Q: What is the target, and where does the binder sit on it?

A: The target is diphthamide biosynthesis protein 3, a eukaryotic protein. The site combines its N-terminal segment, nearby strands, loops bearing cysteines, and an aspartate on a helix.

Q: Here is the target sequence: MQGSVEIEDFEYDEETGTYSYPCPCGDRFLITREDLENGEDVATCPSCSLILRVIYDQKNRLYGGVSVK

And here is the starting design, a 91-residue minibinder: PPSLNFKDYMRMLTKITGVIKRHMPPEPRKEAIRTIVSLAQQGRSALEIVRIIMELVERMPISGSVRRAVIRELREIEREIERLLREVANQ

The two are predicted to dock like this:
């Protein structure tokens, strides 16, 4: 695994519950909301073997939702 | 040696494949994209990848007008990568 992207940078499709992010192959990395809820943090591309680690943790959520001090 | 942060790396690769998709006919397009993905999996830098792809395009059986357009745009991306790397080196 060569890199990771925060879930906030993904595009979300409410109809399918799917987060997506551009893949260099020209398709998109995908991970579903259900996958994230089940503890998965790897988005995969349906067209190629590249994978992308997804950052979604309490620190990023709290920082984005609670900016104190 | 300096390297791009991951977001810039992904952005540059996506620009490279965008040029390929916009200009190239289906079969050379597939070959070029497969090569880009393979080089990325090997951990090659964006600069190495764009240069390797320009060499590949020079040898492909495509029209001269398509080749010239693709090479022109890939050189623009190469220059952008070089600028980004200079910025990293100067920090």
């Amino acid at each position: 695994m060569q890199g990771s992207v925060e879930i906030e940078d993904f595009e979300y499709d409410e109809e399918t519950g799917t987060y997506s992010y551009p893949c260099p192959c020209g398709d998109r990395f995908l991970i579903t909301r259900e996958d994230l809820e089940n503890g998965e943090d790897v988005a995969t591309c349906p067209s190629c073997s590249l994978i992308l680690r997804v950052i979604y943790d309490q620190k990023n959520r709290l920082y984005g939702g609670v900016s104190v001090k | 040696p300096p390297s791009l942060n991951f977001k810039d790396y992904m952005r540059m690769l996506t620009k490279i494949t965008g040029v390929i998709k916009r200009h190239m006919p289906p079969e050379p397009r597939k070959e070029a994209i497969r090569t880009i993905v393979s080089l990325a999996q090997q951990g090659r830098s964006a600069l190495e990848i764009v240069r390797i792809i320009m060499e590949l395009v020079e040898r492909m059986p495509i029209s001269g007008s398509v080749r010239r357009a693709v090479i022109r745009e890939l050189r623009e991306i190469e220059r952008e990568i070089e600028r980004l790397l200079r910025e990293v080196a100067n920090q």

What kind of evidence is there on its mutants?

A: Every gain, loss or lack of change, like every structure, is estimated by computation rather than measured. Each mutant is made from, and compared with, the best design so far, called the template.

Q: What does F6Q do in the binder's first helix?

A: It is predicted to be deleterious. In the template, the phenylalanine lies against the target's Q2, G3, S4, V5 and L52. With glutamine, the complex cannot be modelled reliably, so the new contacts are unknown. A flexible polar amide is probably a poor substitute for a broad nonpolar ring.

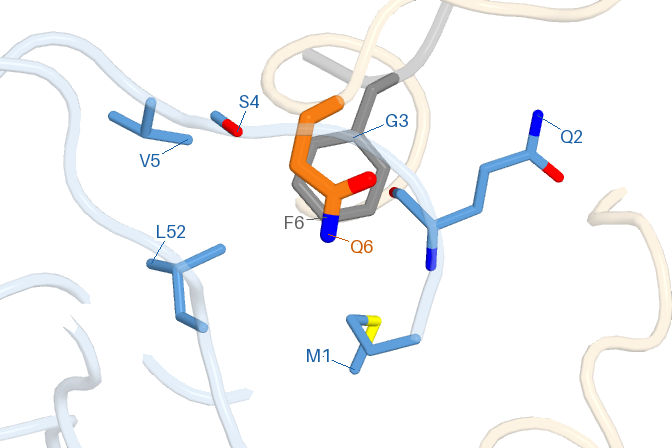
F6Q beside target M1, Q2, G3, S4, V5 and L52, with the old side chain gray, the new one orange and target residues blue. Throughout, dashed lines are the polar contacts of just the one model drawn; some don't hold up in repeat predictions, and the text doesn't count them.

Q: And V37S, in the second helix?

A: This mutant is a far poorer predicted binder. The valine rests on target loop residues C25, C48 and L50, whereas the serine mutant has no dependable placement. A small hydroxyl side chain presumably suits this largely nonpolar patch badly.

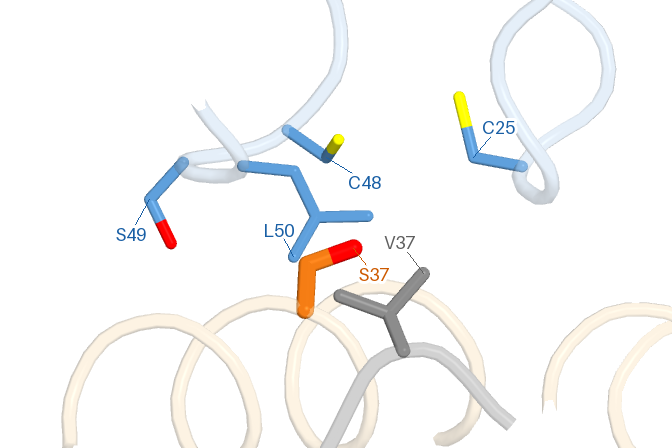
V37S with target C25, C48, S49 and L50.

Q: How does T17S, in the first helix, fare?

A: It is superior by the score and becomes the template. Threonine both touches target P24 and hydrogen-bonds to its backbone. Serine gives up the packing but keeps the bond, which suggests that the hydroxyl is the useful part and that threonine's methyl may crowd the loop.

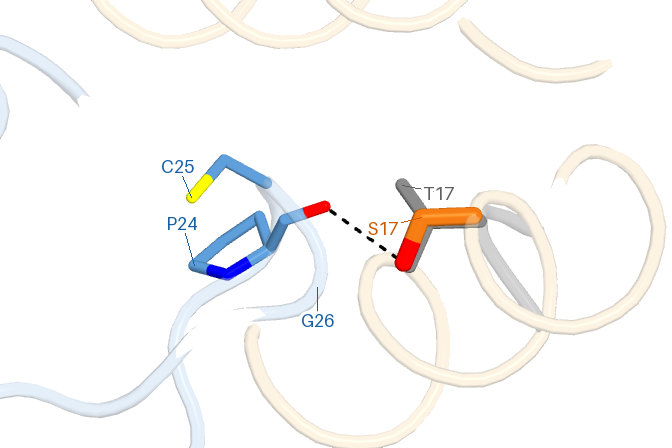
T17S next to target P24, C25 and G26.

Q: What about F6P?

A: The predicted effect is strongly negative. Proline still meets target G3 and S4 but does not reach Q2, V5 or L52, and binder K21 loses its hydrogen bond to the backbone of target G26. As with glutamine, losing the aromatic ring is a likely cause, and proline's rigid backbone may add to the cost.

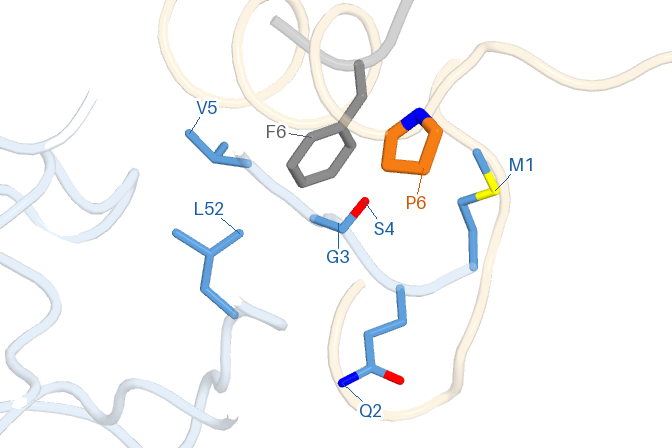
F6P alongside target residues M1 to V5 and L52.

Q: What happens with L13P, further along that helix?

A: The mutant is inferior by the score. Leucine touches target P24, and proline touches both P24 and M1. Binder T14 and K21 gain hydrogen bonds to the target backbone at C23 and C25, respectively, and binder S17 meets C25. However, binder F6 loses target V5 and L52, and binder M10 loses P24. Proline may distort the helix, at a cost the new contacts do not repay.

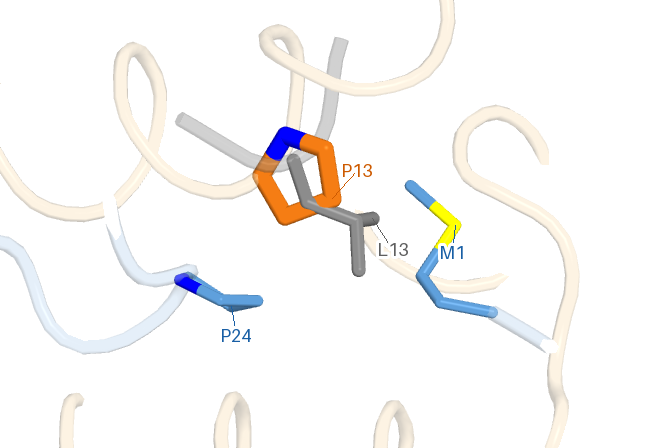
L13P near target M1 and P24.

Q: How does V37A compare with the template?

A: It is predicted to be highly deleterious. No trustworthy arrangement of the complex emerges. Alanine is nonpolar and favors helices, but is probably too short to cover target C25, C48 and L50 as valine does. Serine's polarity is therefore unlikely to be its only drawback here.

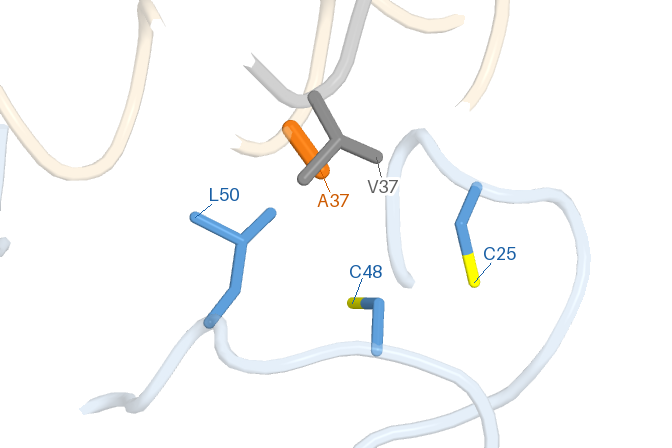
V37A facing target C25, C48 and L50.

Q: What is the prediction for S17L?

A: It is far inferior by the score. Leucine has no hydroxyl to reproduce serine's bond to the backbone of target P24, and the binder's placement becomes uncertain. Together with the threonine comparison, this suggests a tight spot that suits a small hydrogen-bonding group.

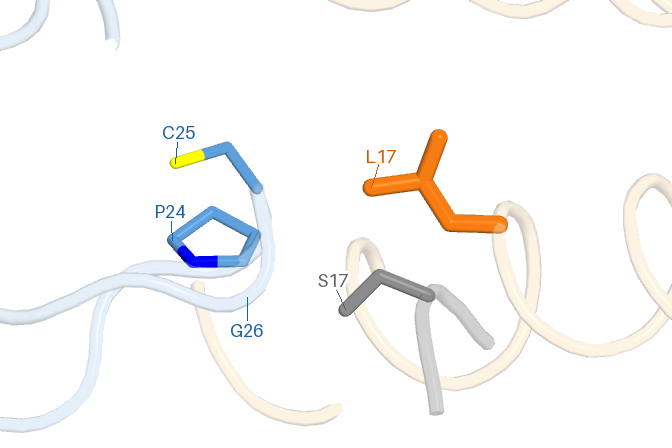
S17L beside target P24, C25 and G26.

Q: And the charge reversal K7E, in the first helix?

A: Its predicted effect is negative. Lysine lies against target D9 and forms a salt bridge with it. Glutamate instead puts a negative charge near that aspartate, so attraction presumably gives way to repulsion.

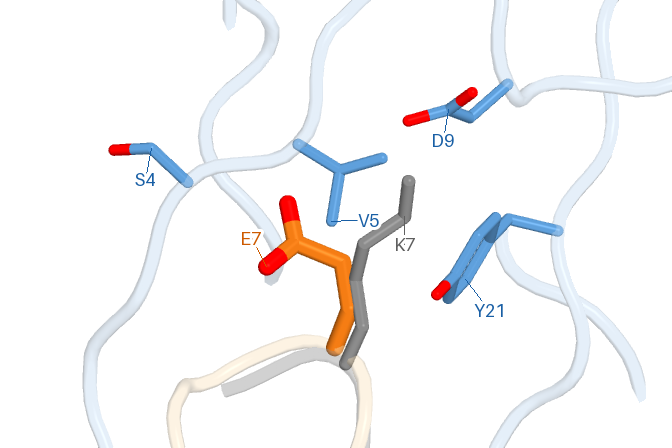
K7E with target S4, V5, D9 and Y21.

Q: What does M10Y do in the same helix?

A: It gives a much poorer predicted binder. Tyrosine keeps methionine's contacts with target P24 and F29, adds L52 and hydrogen-bonds to the backbone of I51. Meanwhile, binder F6 loses target V5 and L52, and binder K21 loses its bond to target G26. The rigid ring seems to gain its contacts at the expense of other parts of the interface.

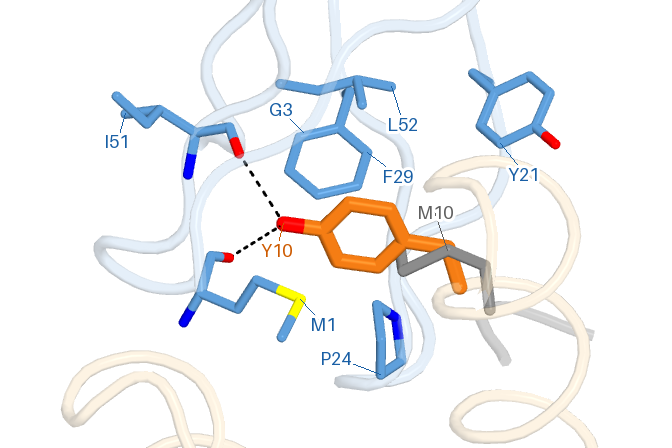
M10Y among target residues including Y21, P24, F29, I51 and L52.

Q: And M10W?

A: This replacement is predicted to be deleterious. Tryptophan retains target P24, drops F29 and reaches Y21, L50 and L52. Those contacts alone do not explain the decline, though the tyrosine and tryptophan results together suggest that bulky aromatic rings fit poorly here.

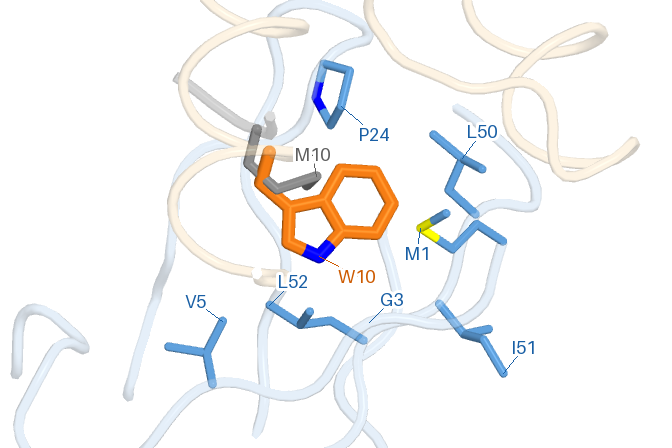
M10W among target residues including P24, L50, I51 and L52.

Q: What comes of G43Y, in a binder loop?

A: It is predicted to be neutral, so the template keeps glycine. Glycine only grazes target M1, while tyrosine settles against M1 and Q2. Chain ends are often mobile, which may be why extra contact there brings no clear return.

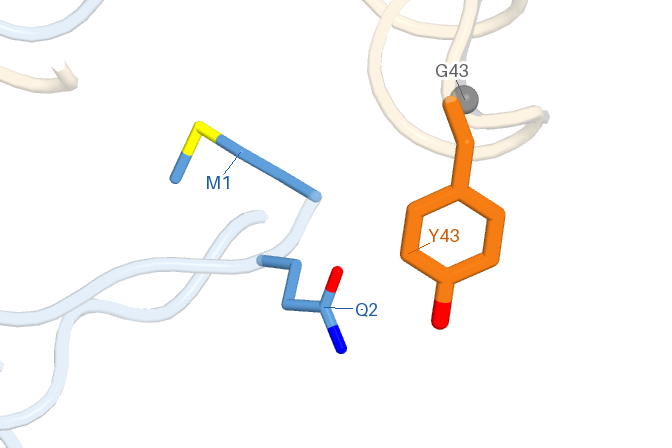
G43Y next to target M1 and Q2.

Q: How does V37F fare?

A: The predicted effect is large and negative. Valine's fit against target C25, C48 and L50 gives way to a complex too uncertain to interpret. Phenylalanine is probably too big. Since serine and alanine also do badly, this patch appears selective for size and shape.

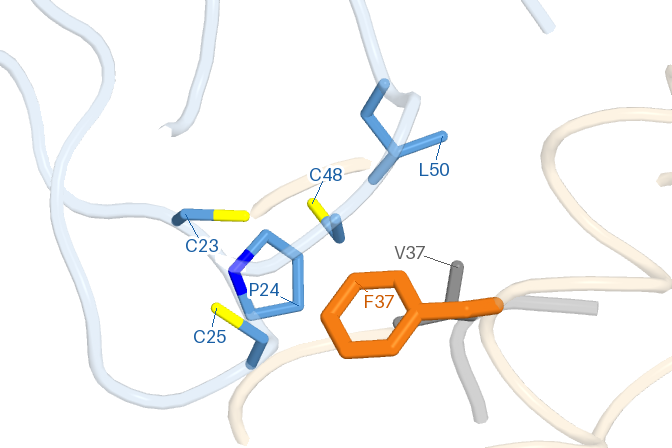
V37F with target C23, P24, C25, C48 and L50.

Q: What about A40V, in the second helix?

A: It is predicted to be beneficial, and it joins T17S in the template. Alanine has no consistent contact with the target, but valine reaches target M1 and L50. Its extra methyl groups plausibly fill spare room, extending the nonpolar surface about a helical turn from binder V37.

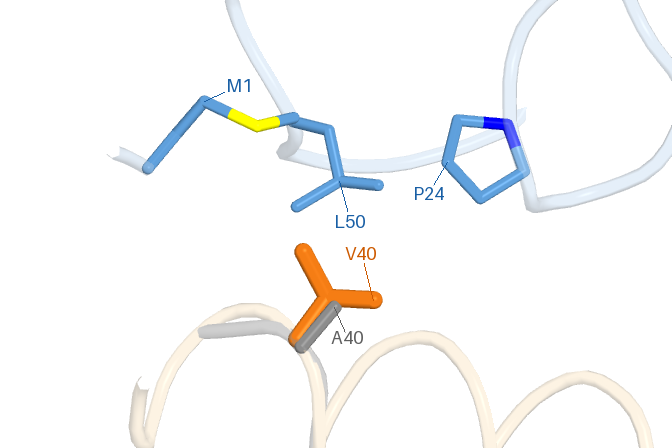
A40V near target M1, P24 and L50.

Q: What does M10L do?

A: This mutant is a better predicted binder and becomes the template. Like methionine, leucine touches target P24, but it exchanges F29 for Y21. A compact, less flexible aliphatic side chain may fit here without the bulk of an aromatic ring. Reaching Y21 is unlikely to be the whole reason, because tryptophan does so too.

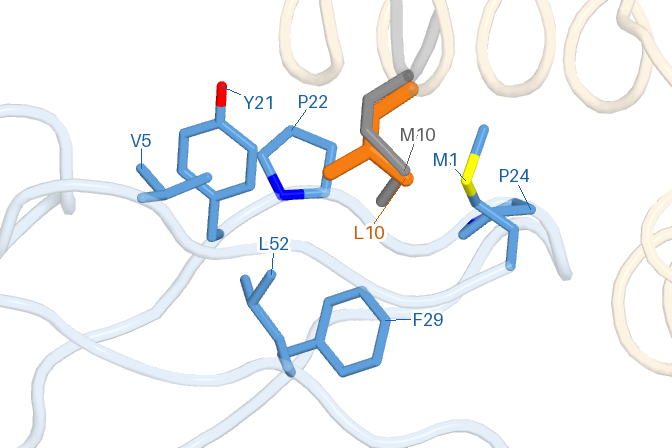
M10L among target residues including Y21, P22, P24 and F29.

Q: How does K7E behave on this template?

A: It is again inferior by the score. Lysine's salt bridge to target D9 is replaced by neighboring negative charges. The preference for lysine thus persists after the replacements at binder positions 10 and 40.

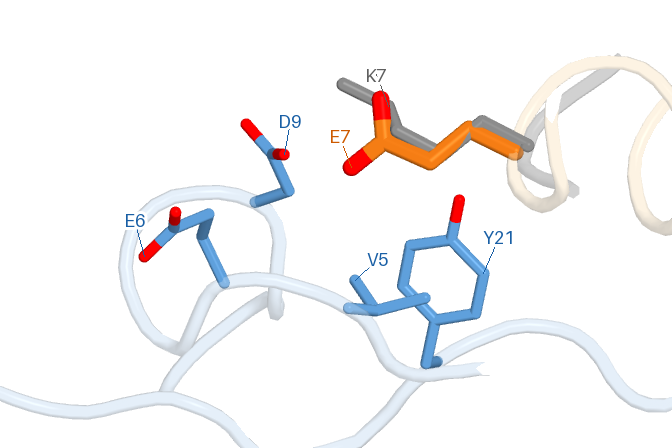
K7E with target V5, E6, D9 and Y21.

Q: And K30A, in the second helix?

A: The score is essentially unchanged, and the replacement is not carried forward. Neither lysine nor alanine makes lasting contact with the target, so removing this charge apparently matters little to the interface.

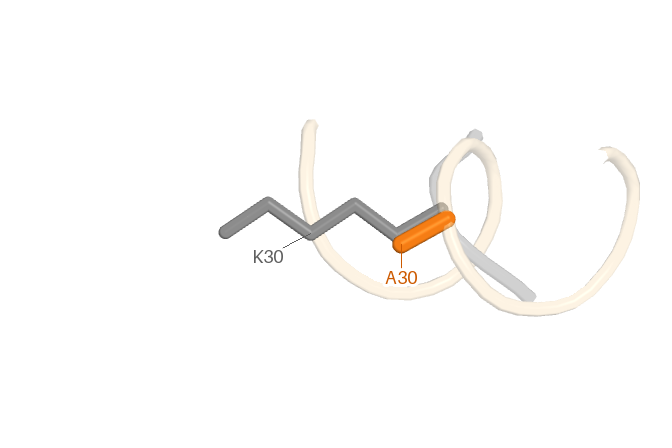
K30A, with no target residue near enough to show.

Q: What is predicted for N5P, in the loop before the first helix?

A: The predicted effect is neutral, and the template stays as it is. Neither asparagine nor proline consistently engages the target. Nearby, binder K7 gains contact with target V5, while binder Y9 loses target M1. These shifts may offset each other, or may simply be minor.

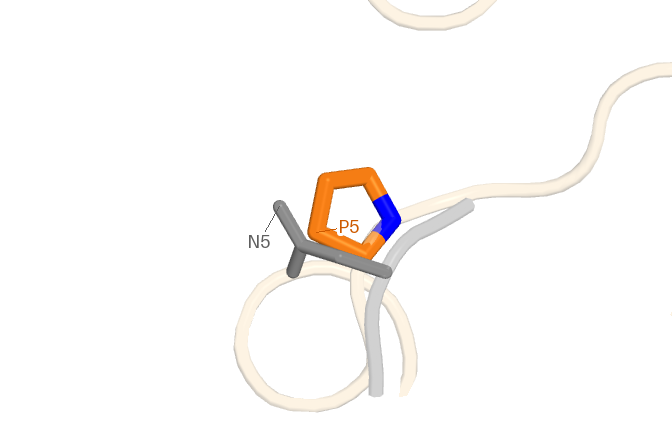
N5P, with no target residue within drawing range.

Q: What happens with Q41S, in the second helix?

A: It is about level with the template by the score, so glutamine stays. Glutamine hydrogen-bonds to target S49 and leans on L50, whereas serine merely brushes L50. That bond seems to add little, perhaps because water can satisfy the same groups.

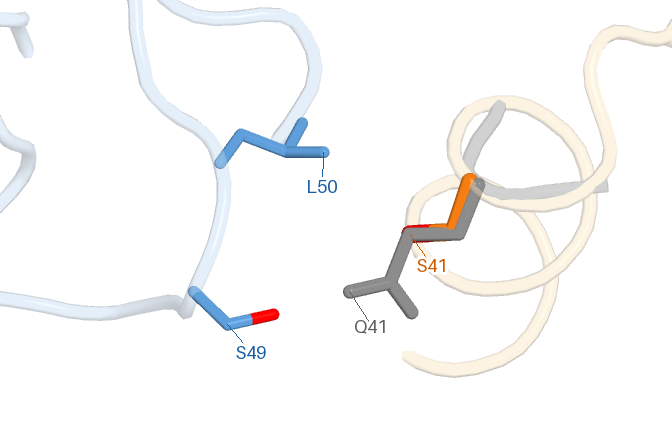
Q41S beside target S49 and L50.

Q: Which design is best overall?

A: The one carrying T17S, A40V and M10L. It is far superior to the starting design by the score, and its interface is predicted with confidence.

Its sequence is: PPSLNFKDYLRMLTKISGVIKRHMPPEPRKEAIRTIVSLVQQGRSALEIVRIIMELVERMPISGSVRRAVIRELREIEREIERLLREVANQ

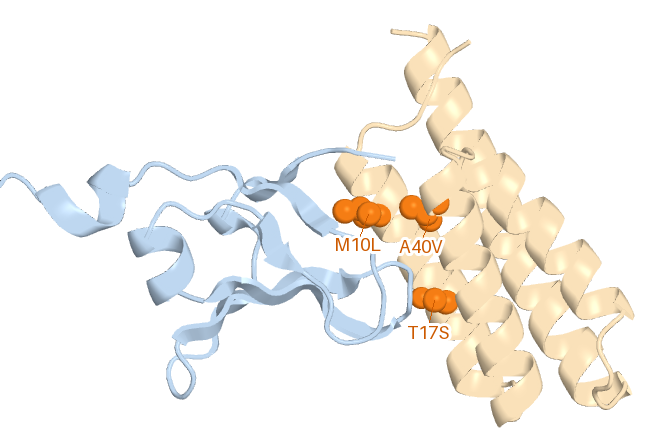
The whole final complex, with the target pale blue, the binder pale orange and the side chains changed by M10L, T17S and A40V as orange spheres.

Q: So what does this target want from a binder?

A: The predictions favor closely fitted nonpolar side chains on both helices, with well-placed polar groups beside them. On the binder's first helix, they favor aromatic F6 against the target's N-terminal segment and L52, and aliphatic L10 against target Y21 and P24. They also favor positive K7 opposite target D9, and the small hydroxyl side chain of S17 at the backbone of target P24. Binder Y9, L13 and T14 touch target M1, P24 and P22, respectively, and binder K21 bonds to the backbone of target G26, though of these only L13 is probed by a replacement.

On the second helix, the predictions strongly favor V37 against target C25, C48 and L50. They also favor V40, which touches target L50 in the final model. Binder I33 adds contact with target C25, while binder position 41 accepts either glutamine or serine.

In the binder, the predictions argue against losing the ring at position 6, a negative charge at 7, bulky aromatics at 10, proline at 13, a large nonpolar group at 17, and either shrinking valine 37 or enlarging it to a ring.